The starting design is a nanobody with no well-defined position on its target, a bacterial CoA-binding protein.

Target sequence: MGAKGPQTRIAVVGASTNPEKYGNIIVNNLKSKGYTVYPVNPKAKEIAGLRVYPSLAEVPRPVDVVNVVTPPPVSLKVLEEADRLGFPLIWFQEGSFDDKVLELLEKTRIEGIVEACIMVVTSWEGLPD

Starting nanobody: DVQLVESGGGVVQPGGSLRLSCVASGYTKGLLIMGWYRQAPGKEREKVAHIIFKVFTNYADSAKGRFTISRDESKNTVYLQMNSLRPEDTAAYYCRAQEPGDEDDYWGQGTLVTVSS

Co-folded model of the target and the binder:
């Protein structure tokens, strides 16, 4: 089995205590794969057995990926915060961005991912022969 | 269409090092998942390592601790740094890529690595 990295540190903005929400599903999925996950939610204290941080500013650094699973108006504010705080890579889940988010993203130095699900991409274990 | 071009293979003595490169073109979003595979004479092709973007890596047990996969997306290039090479590492090395959700694979032409005294 190849190494799955505690070296890869992922902040999940829009993390949720509700098991039917993607914000919960993503946290559990990435945790089960062995990644270091920092759930971000303004009110919750614990998600999937992990400490929750109330804002992106309070997440331990470094962070390799900021994964965003919030509605587009919230995502726009998250992007503004990530830009101000100097995060290098932001990954918007489907439904978490709109043209305003994309327009702002192009004005930052942040690398952005907008057309893939982090759970699908990180399930890549091998290519069919 | 995605095209992959490998380089960096050659002949080295045991204990030596080589750095393989694979330059990708024709992909649409930088969502490309890339890996290195190898095939020794008379053996089945096996995965060596893969990288998703530049942040998620995975290694076969035979490569762990000796080989490092990395990616420079600004140059559309994935690398395999191979250290402490052994005769058992002798193989043709292939770059492989897939976009998520796509059933088609892309392969490079291969580059030959020979480790012998």
């Amino acid at each position: 089995m190849g190494a799955k990295g505690p070296q890869t540190r992922i902040a999940v903005v829009g993390a949720s205590t509700n098991p039917e929400k993607y914000g919960n599903i993503i946290v559990n999925n990435l945790k089960s794969k062995g990644y270091t996950v920092y759930p971000v939610n303004p009110k919750a204290k614990e998600i999937a057995g992990l400490r929750v941080y109330p804002s992106l500013a309070e997440v331990p650094r470094p962070v390799d990926v900021v994964n965003v699973v919030t509605p587009p108006p919230v995502s726009l504010k998250v992007l503004e915060e990530a830009d101000r705080l100097g995060f290098p890579l932001i990954w918007f889940q489907e439904g978490s961005f709109d043209d305003k988010v994309l327009e702002l993203l192009e004005k930052t130095r942040i690398e952005g991912i907008v057309e893939a699900c982090i759970m699908v991409v990180t399930s890549w274990e091998g290519l069919p022969d | 269409d995605v095209q992959l071009v490998e380089s960096g293979g050659g002949v080295v003595q045991p204990g030596g090092s080589l750095r393989l490169s694979c330059v990708a073109s024709g992909y649409t979003k930088g969502l490309l998942i890339m890996g290195w595979y190898r095939q020794a004479p008379g053996k089945e092709r096996e995965k060596v390592a893969h990288i998703i973007f530049k942040v998620f890596t995975n290694y076969a047990d035979s490569a762990k601790g000796r080989f490092t996969i990395s990616r420079d997306e600004s140059k559309n290039t994935v690398y395999l740094q191979m250290n402490s090479l052994r005769p058992e590492d002798t193989a043709a090395y292939y770059c492989r890529a897939q976009e998520p959700g796509d059933e088609d694979d892309y392969w490079g032409q291969g580059t030959l690595v020979t480790v012998s005294s």

All structures and outcomes described here are computed predictions, untested by experiment. Residues are numbered sequentially along each chain, without an antibody numbering scheme. Each trial is compared with the parent sequence, the best design up to that point.

## Trial 1: F53Q

F53Q, in the binder's CDR2, gives a poorer predicted binder and is discarded. An aromatic ring becomes a polar amide, but neither version is placed reliably enough for contacts to explain the result.

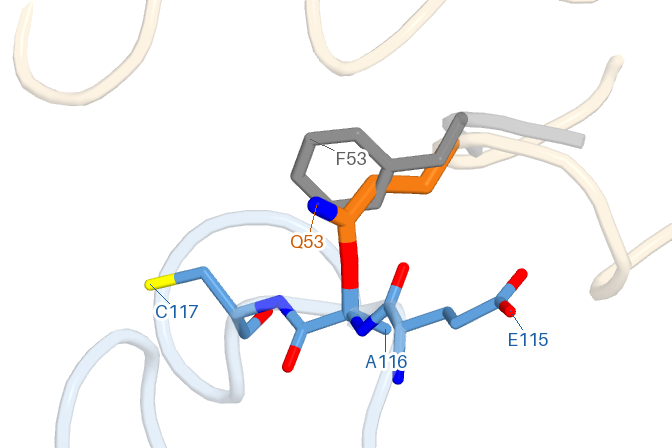
F53Q near target E115, A116 and C117, with the old binder laid onto the new pose, the old side chain gray, the new one orange and target residues blue. Each close-up shows one of several predicted models, with close polar atoms joined by dashes; only those that persist from model to model count as bonds in the text.

## Trial 2: F56L

With F56L, also in CDR2, predicted binding is essentially unchanged. Leucine keeps the position hydrophobic without the ring, and the nanobody's placement remains uncertain. The parent sequence retains F56.

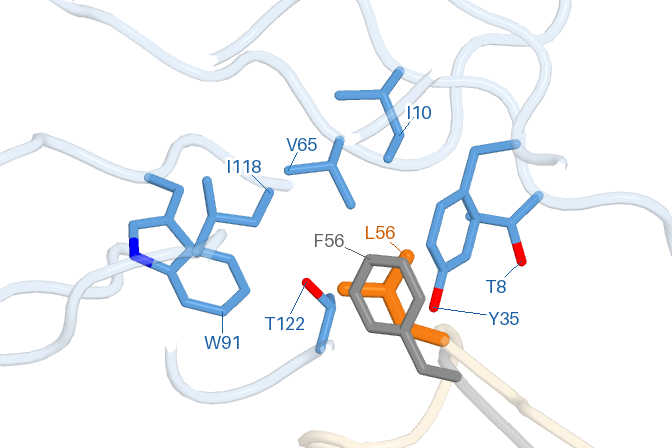
F56L among target T8, I10, Y35, V65, W91, I118 and T122.

## Trial 3: I52L, F56M and P100I

Combining I52L and F56M in CDR2 with P100I in CDR3 reduces predicted binding. These substitutions alter shape and flexibility while staying nonpolar. There is still no dependable interface to interpret, and none is kept.

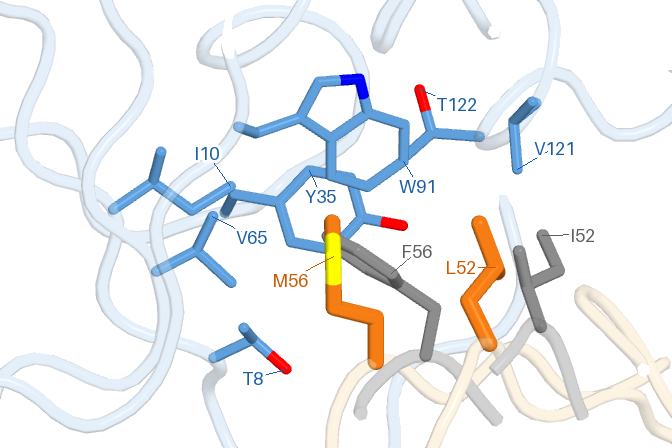
F56M and I52L with target residues including Y35, W91, V121 and T122.

## Trial 4: F56H

The F56H variant is a poorer predicted binder and is set aside. Histidine offers a smaller, more polar ring than phenylalanine, but with both poses uncertain, no particular contact can be blamed.

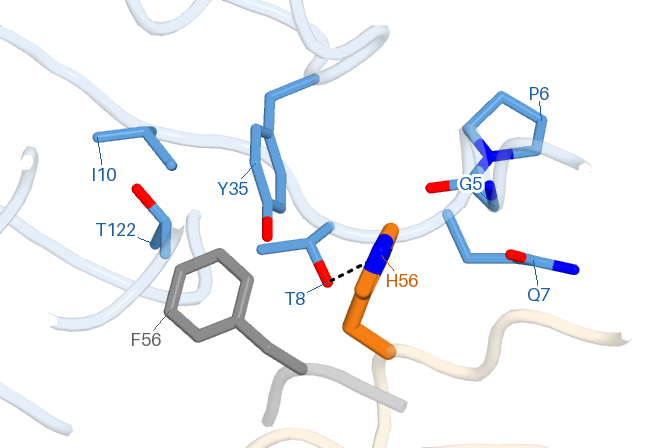
F56H with target residues including T8, I10, Y35 and T122.

## Trial 5: V55F, T57E and Q98L

V55F and T57E in CDR2, together with Q98L in CDR3, improve predicted binding, and all three enter the parent sequence. The nanobody now takes up a defined position. Its F55 lies against target T8, D64 and L89 and forms a backbone hydrogen bond to T8. Binder L98 meets target L127, while E57 only grazes target K4 and Y35. The added hydrophobic surface plausibly anchors both loops, although the individual contributions cannot be separated.

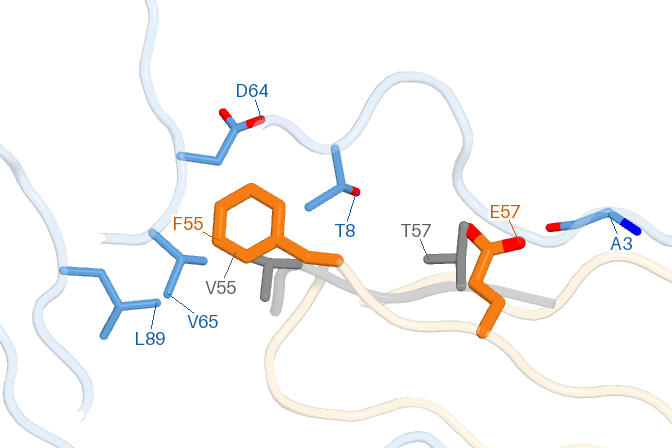
V55F and T57E beside target A3, T8, D64, V65 and L89.

## Trial 6: P100V

P100V reduces predicted binding, so proline stays. Binder P100 has only marginal contact with target E115 and A116, yet with valine the whole pose becomes uncertain. Proline restricts its own backbone, and its value may lie in shaping CDR3.

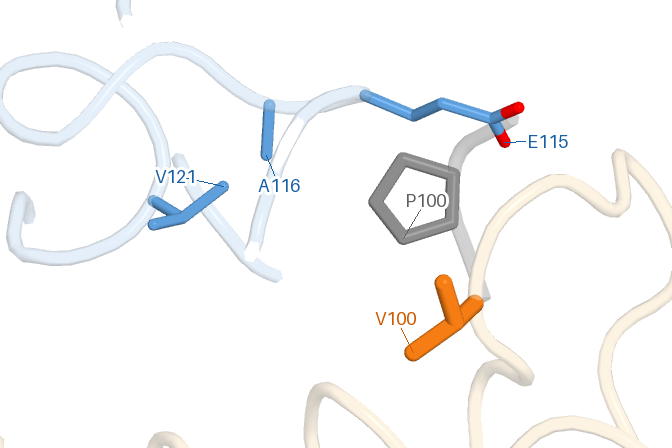
P100V near target E115, A116 and V121, with the variant laid onto the earlier design's pose.

## Trial 7: I52V

I52V yields a better predicted binder and is carried forward. Valine preserves isoleucine's contacts with target W91 and V121 and adds T122, while binder F55 gains target V65. Shedding one carbon while keeping a branched, nonpolar side chain may let CDR2 settle more closely.

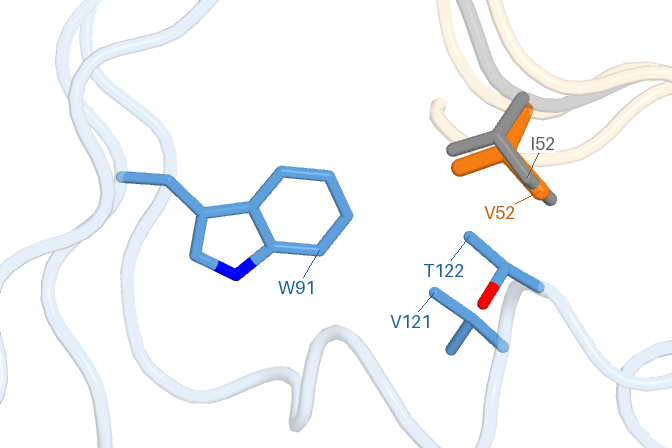
I52V beside target W91, V121 and T122.

## Trial 8: L32M, H50Y and P100L

With L32M in CDR1, H50Y in CDR2 and P100L in CDR3, predicted binding is reduced, and the parent sequence stands. Tyrosine reproduces histidine's hydrogen bonds to the backbone of target V121 and S123 and its contacts with W124 and L127. However, binder M32 loses target I113, and L100 exchanges proline's contact with target A116 for a faint one with E115.

Elsewhere, binder K47 gains a salt bridge to target D129 and binder E57 reaches target K4, but binder Y37 and K47 stop packing against target L127, and V52 loses target T122. These scattered losses may outweigh the gains.

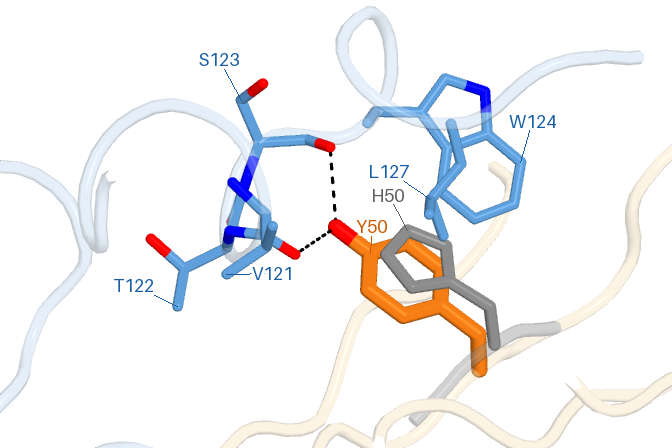
H50Y with target V121, T122, S123, W124 and L127.

## Trial 9: H50S, E57I and N58Y

The CDR2 substitutions H50S, E57I and N58Y make a far poorer predicted binder and are rejected. In the parent sequence, H50 and N58 hydrogen-bond to the target backbone from V121 to S123 and both touch target W124, whereas E57 is peripheral. The variant has no reliable placement. Serine may be too short to replace histidine, or tyrosine too bulky at position 58, but neither is tested alone.

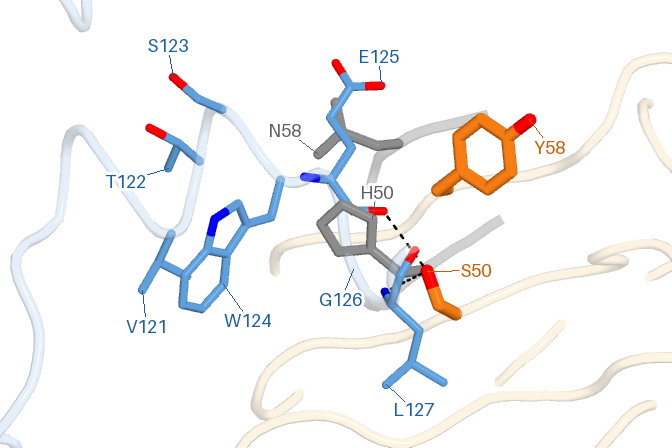
H50S and N58Y along the target segment from V121 to L127.

## Trial 10: P100V alongside V52

P100V, now in a parent sequence containing V52, again gives a poorer predicted binder and is dropped. Valine contacts target E115 where proline meets A116, and binder G101 gains a backbone hydrogen bond to E115. Meanwhile, binder L32 and V52 lose target I113 and T122, respectively. A local gain in CDR3 appears to cost contacts in the other loops.

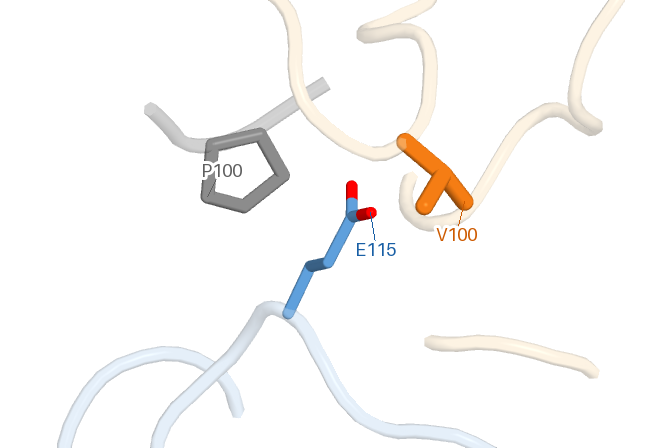
P100V beside target E115, with the old binder laid onto the new pose.

## Trial 11: F56E

Predicted binding with F56E is reduced, so phenylalanine remains. Its ring occupies a largely hydrophobic site formed by target T8, I10, Y35, V65, W91, I118 and T122. Glutamate instead touches target K4 and Y35, hydrogen-bonding to the latter, and the pose shifts, rearranging CDR1 contacts. A carboxylate is costly to bury, which probably makes it unsuitable for this site.

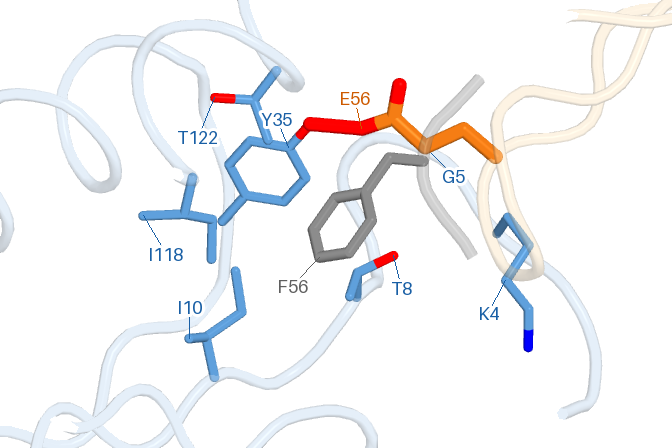
F56E with target residues including K4, I10, Y35, I118 and T122.

## Trial 12: N58V

N58V improves predicted binding and joins the parent sequence. Asparagine's hydrogen bond to the backbone of target T122 disappears, but valine rests against both T122 and W124, and binder H50 gains target G126. Nonpolar contact beside the tryptophan seems to be worth more than a hydrogen bond that must compete with water.

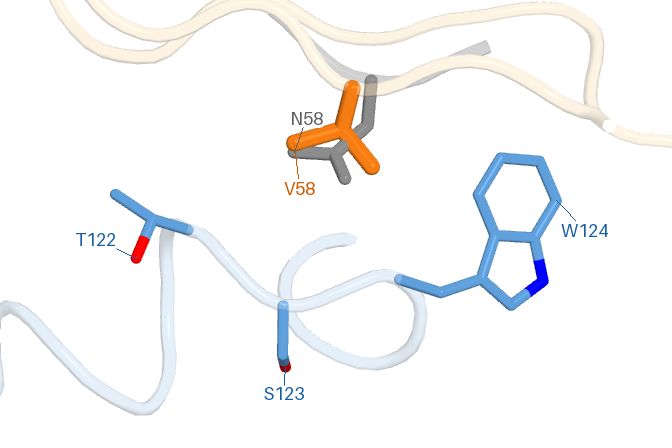
N58V beside target T122, S123 and W124.

## Trial 13: G35K, L98F and G101M

G35K in CDR1, with L98F and G101M in CDR3, produces a poorer predicted binder, which is not retained. Binder K35 hydrogen-bonds to the backbone of target P128, and M101 contacts target E115, where the glycines offer little. Binder F98 meets target P128 in place of leucine's partner, L127. Framework Y37, however, loses its contacts with target L127 and D129 and its own hydrogen bond to P128. The added bulk may crowd this target segment away from the framework.

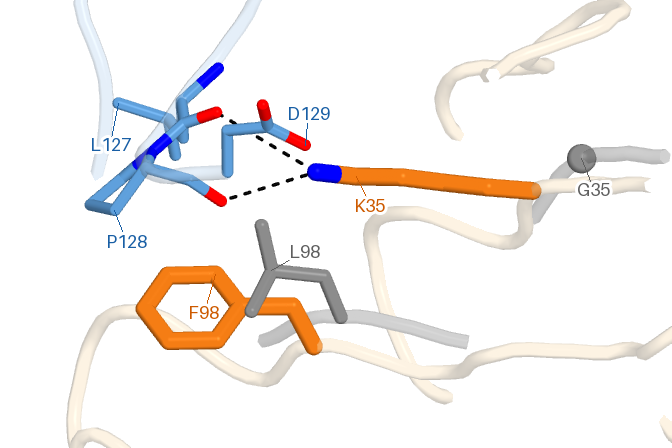
L98F and G35K near target L127, P128 and D129.

## Trial 14: M34F, V58A and Y59S

M34F in CDR1, with V58A and Y59S in CDR2, leaves predicted binding about the same, and the parent sequence is kept. Binder positions 34 and 59 still only brush target L127 and W124, respectively. Alanine at 58 keeps target W124 but trades T122 for A3.

The pose shifts: binder K54 and F55 gain backbone hydrogen bonds to target T8 and Y35, respectively, and F55 reaches target W91. In exchange, binder I33 loses target V121, and H50 loses its hydrogen bond to that residue and its contact with target G126. Gains and losses may roughly cancel.

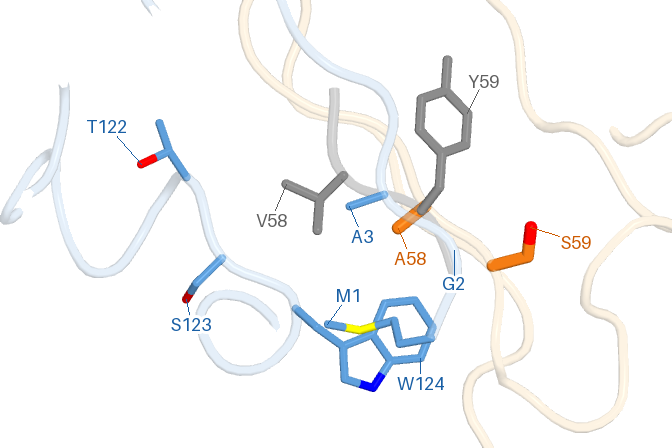
V58A and Y59S with target residues including A3, T122 and W124.

## Trial 15: F55K

F55K greatly reduces predicted binding and is discarded. Lysine retains the backbone hydrogen bond to target T8 and forms a salt bridge with D64, but lacks the ring's packing against T8 and L89. The charge pair apparently cannot replace that broad nonpolar contact, so a nearby acid is not sufficient reason to introduce a base.

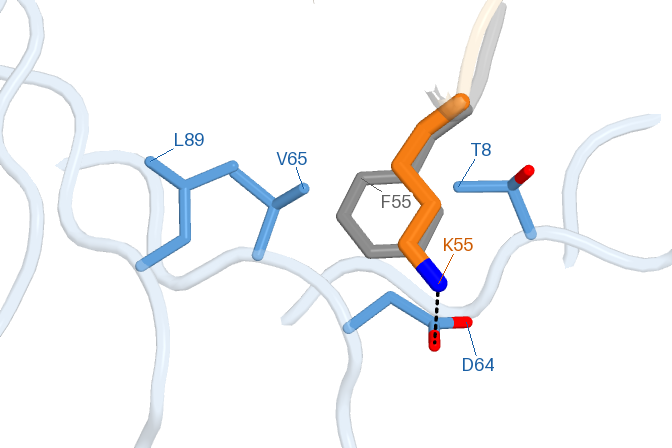
F55K beside target T8, D64, V65 and L89.

## Trial 16: Y59N

The Y59N variant is a poorer predicted binder, so tyrosine stays. Both side chains merely skim target W124, and the contacts do not explain the difference.

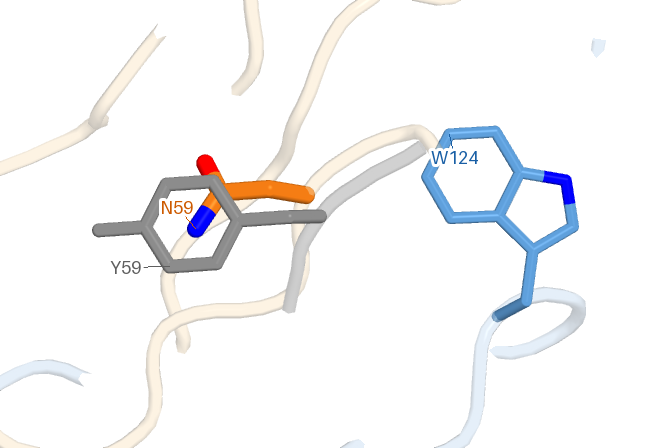
Y59N near target W124.

## Trial 17: F53T

With F53T, predicted binding is improved, and the substitution is kept. Phenylalanine presses against target L89, E111 and I113, whereas threonine only lightly meets L89, W91 and I113. The contacts offer no clear reason for the gain. A compact side chain may fit more easily against these strands. Removing the ring is not always enough, since F53Q reduces predicted binding in the starting design.

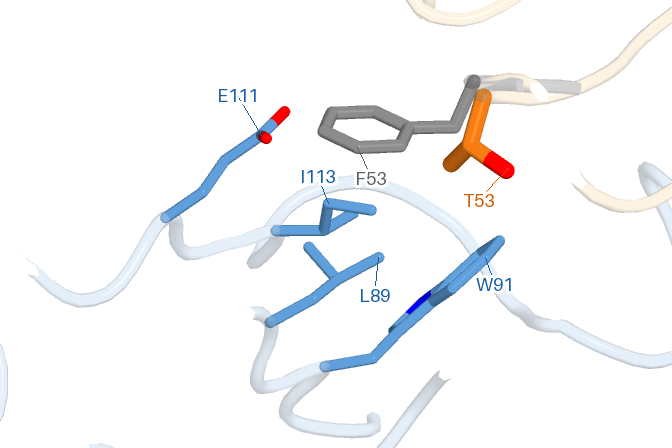
F53T beside target L89, W91, E111 and I113.

## What the target favors

The best design carries I52V, F53T, V55F, T57E, N58V and Q98L. It is a far better predicted binder than the starting nanobody and has a confidently modelled interface.

Final nanobody: DVQLVESGGGVVQPGGSLRLSCVASGYTKGLLIMGWYRQAPGKEREKVAHIVTKFFEVYADSAKGRFTISRDESKNTVYLQMNSLRPEDTAAYYCRALEPGDEDDYWGQGTLVTVSS

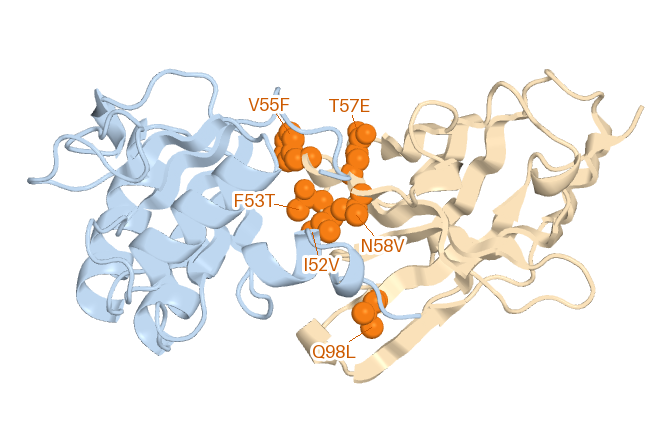
The final complex, with the target pale blue, the binder pale orange and side chains that differ from the start as orange spheres.

The predictions favor a largely hydrophobic CDR2 with carefully sized side chains. Phenylalanine at binder position 55 covers target T8, D64, V65 and L89, and another at 56 fills the site around target I10, W91 and I118. Beside these rings, small branched residues are preferred: valine at 52 against target W91, V121 and T122, threonine at 53, and valine at 58 against target T122 and W124.

The target's C-terminal segment, V121 to D129, offers both nonpolar side chains and accessible backbone. Binder H50, Y37, K47 and R96 hydrogen-bond to that backbone, while I33, A60 and L98 supply nonpolar contact. Along the target's strands, binder L32 meets target I113, and framework K75 pairs with target E111. These roles rest on the modelled structure, as none of these positions is varied alone.

The predictions disfavor lysine at binder position 55, glutamate or histidine at 56, asparagine at 59, and replacement of P100 by the aliphatic residues tried. They also caution against combinations that remove H50 or pull Y37 away from the target. On this surface, a new salt bridge or hydrogen bond does not improve predicted binding when established packing is lost in exchange.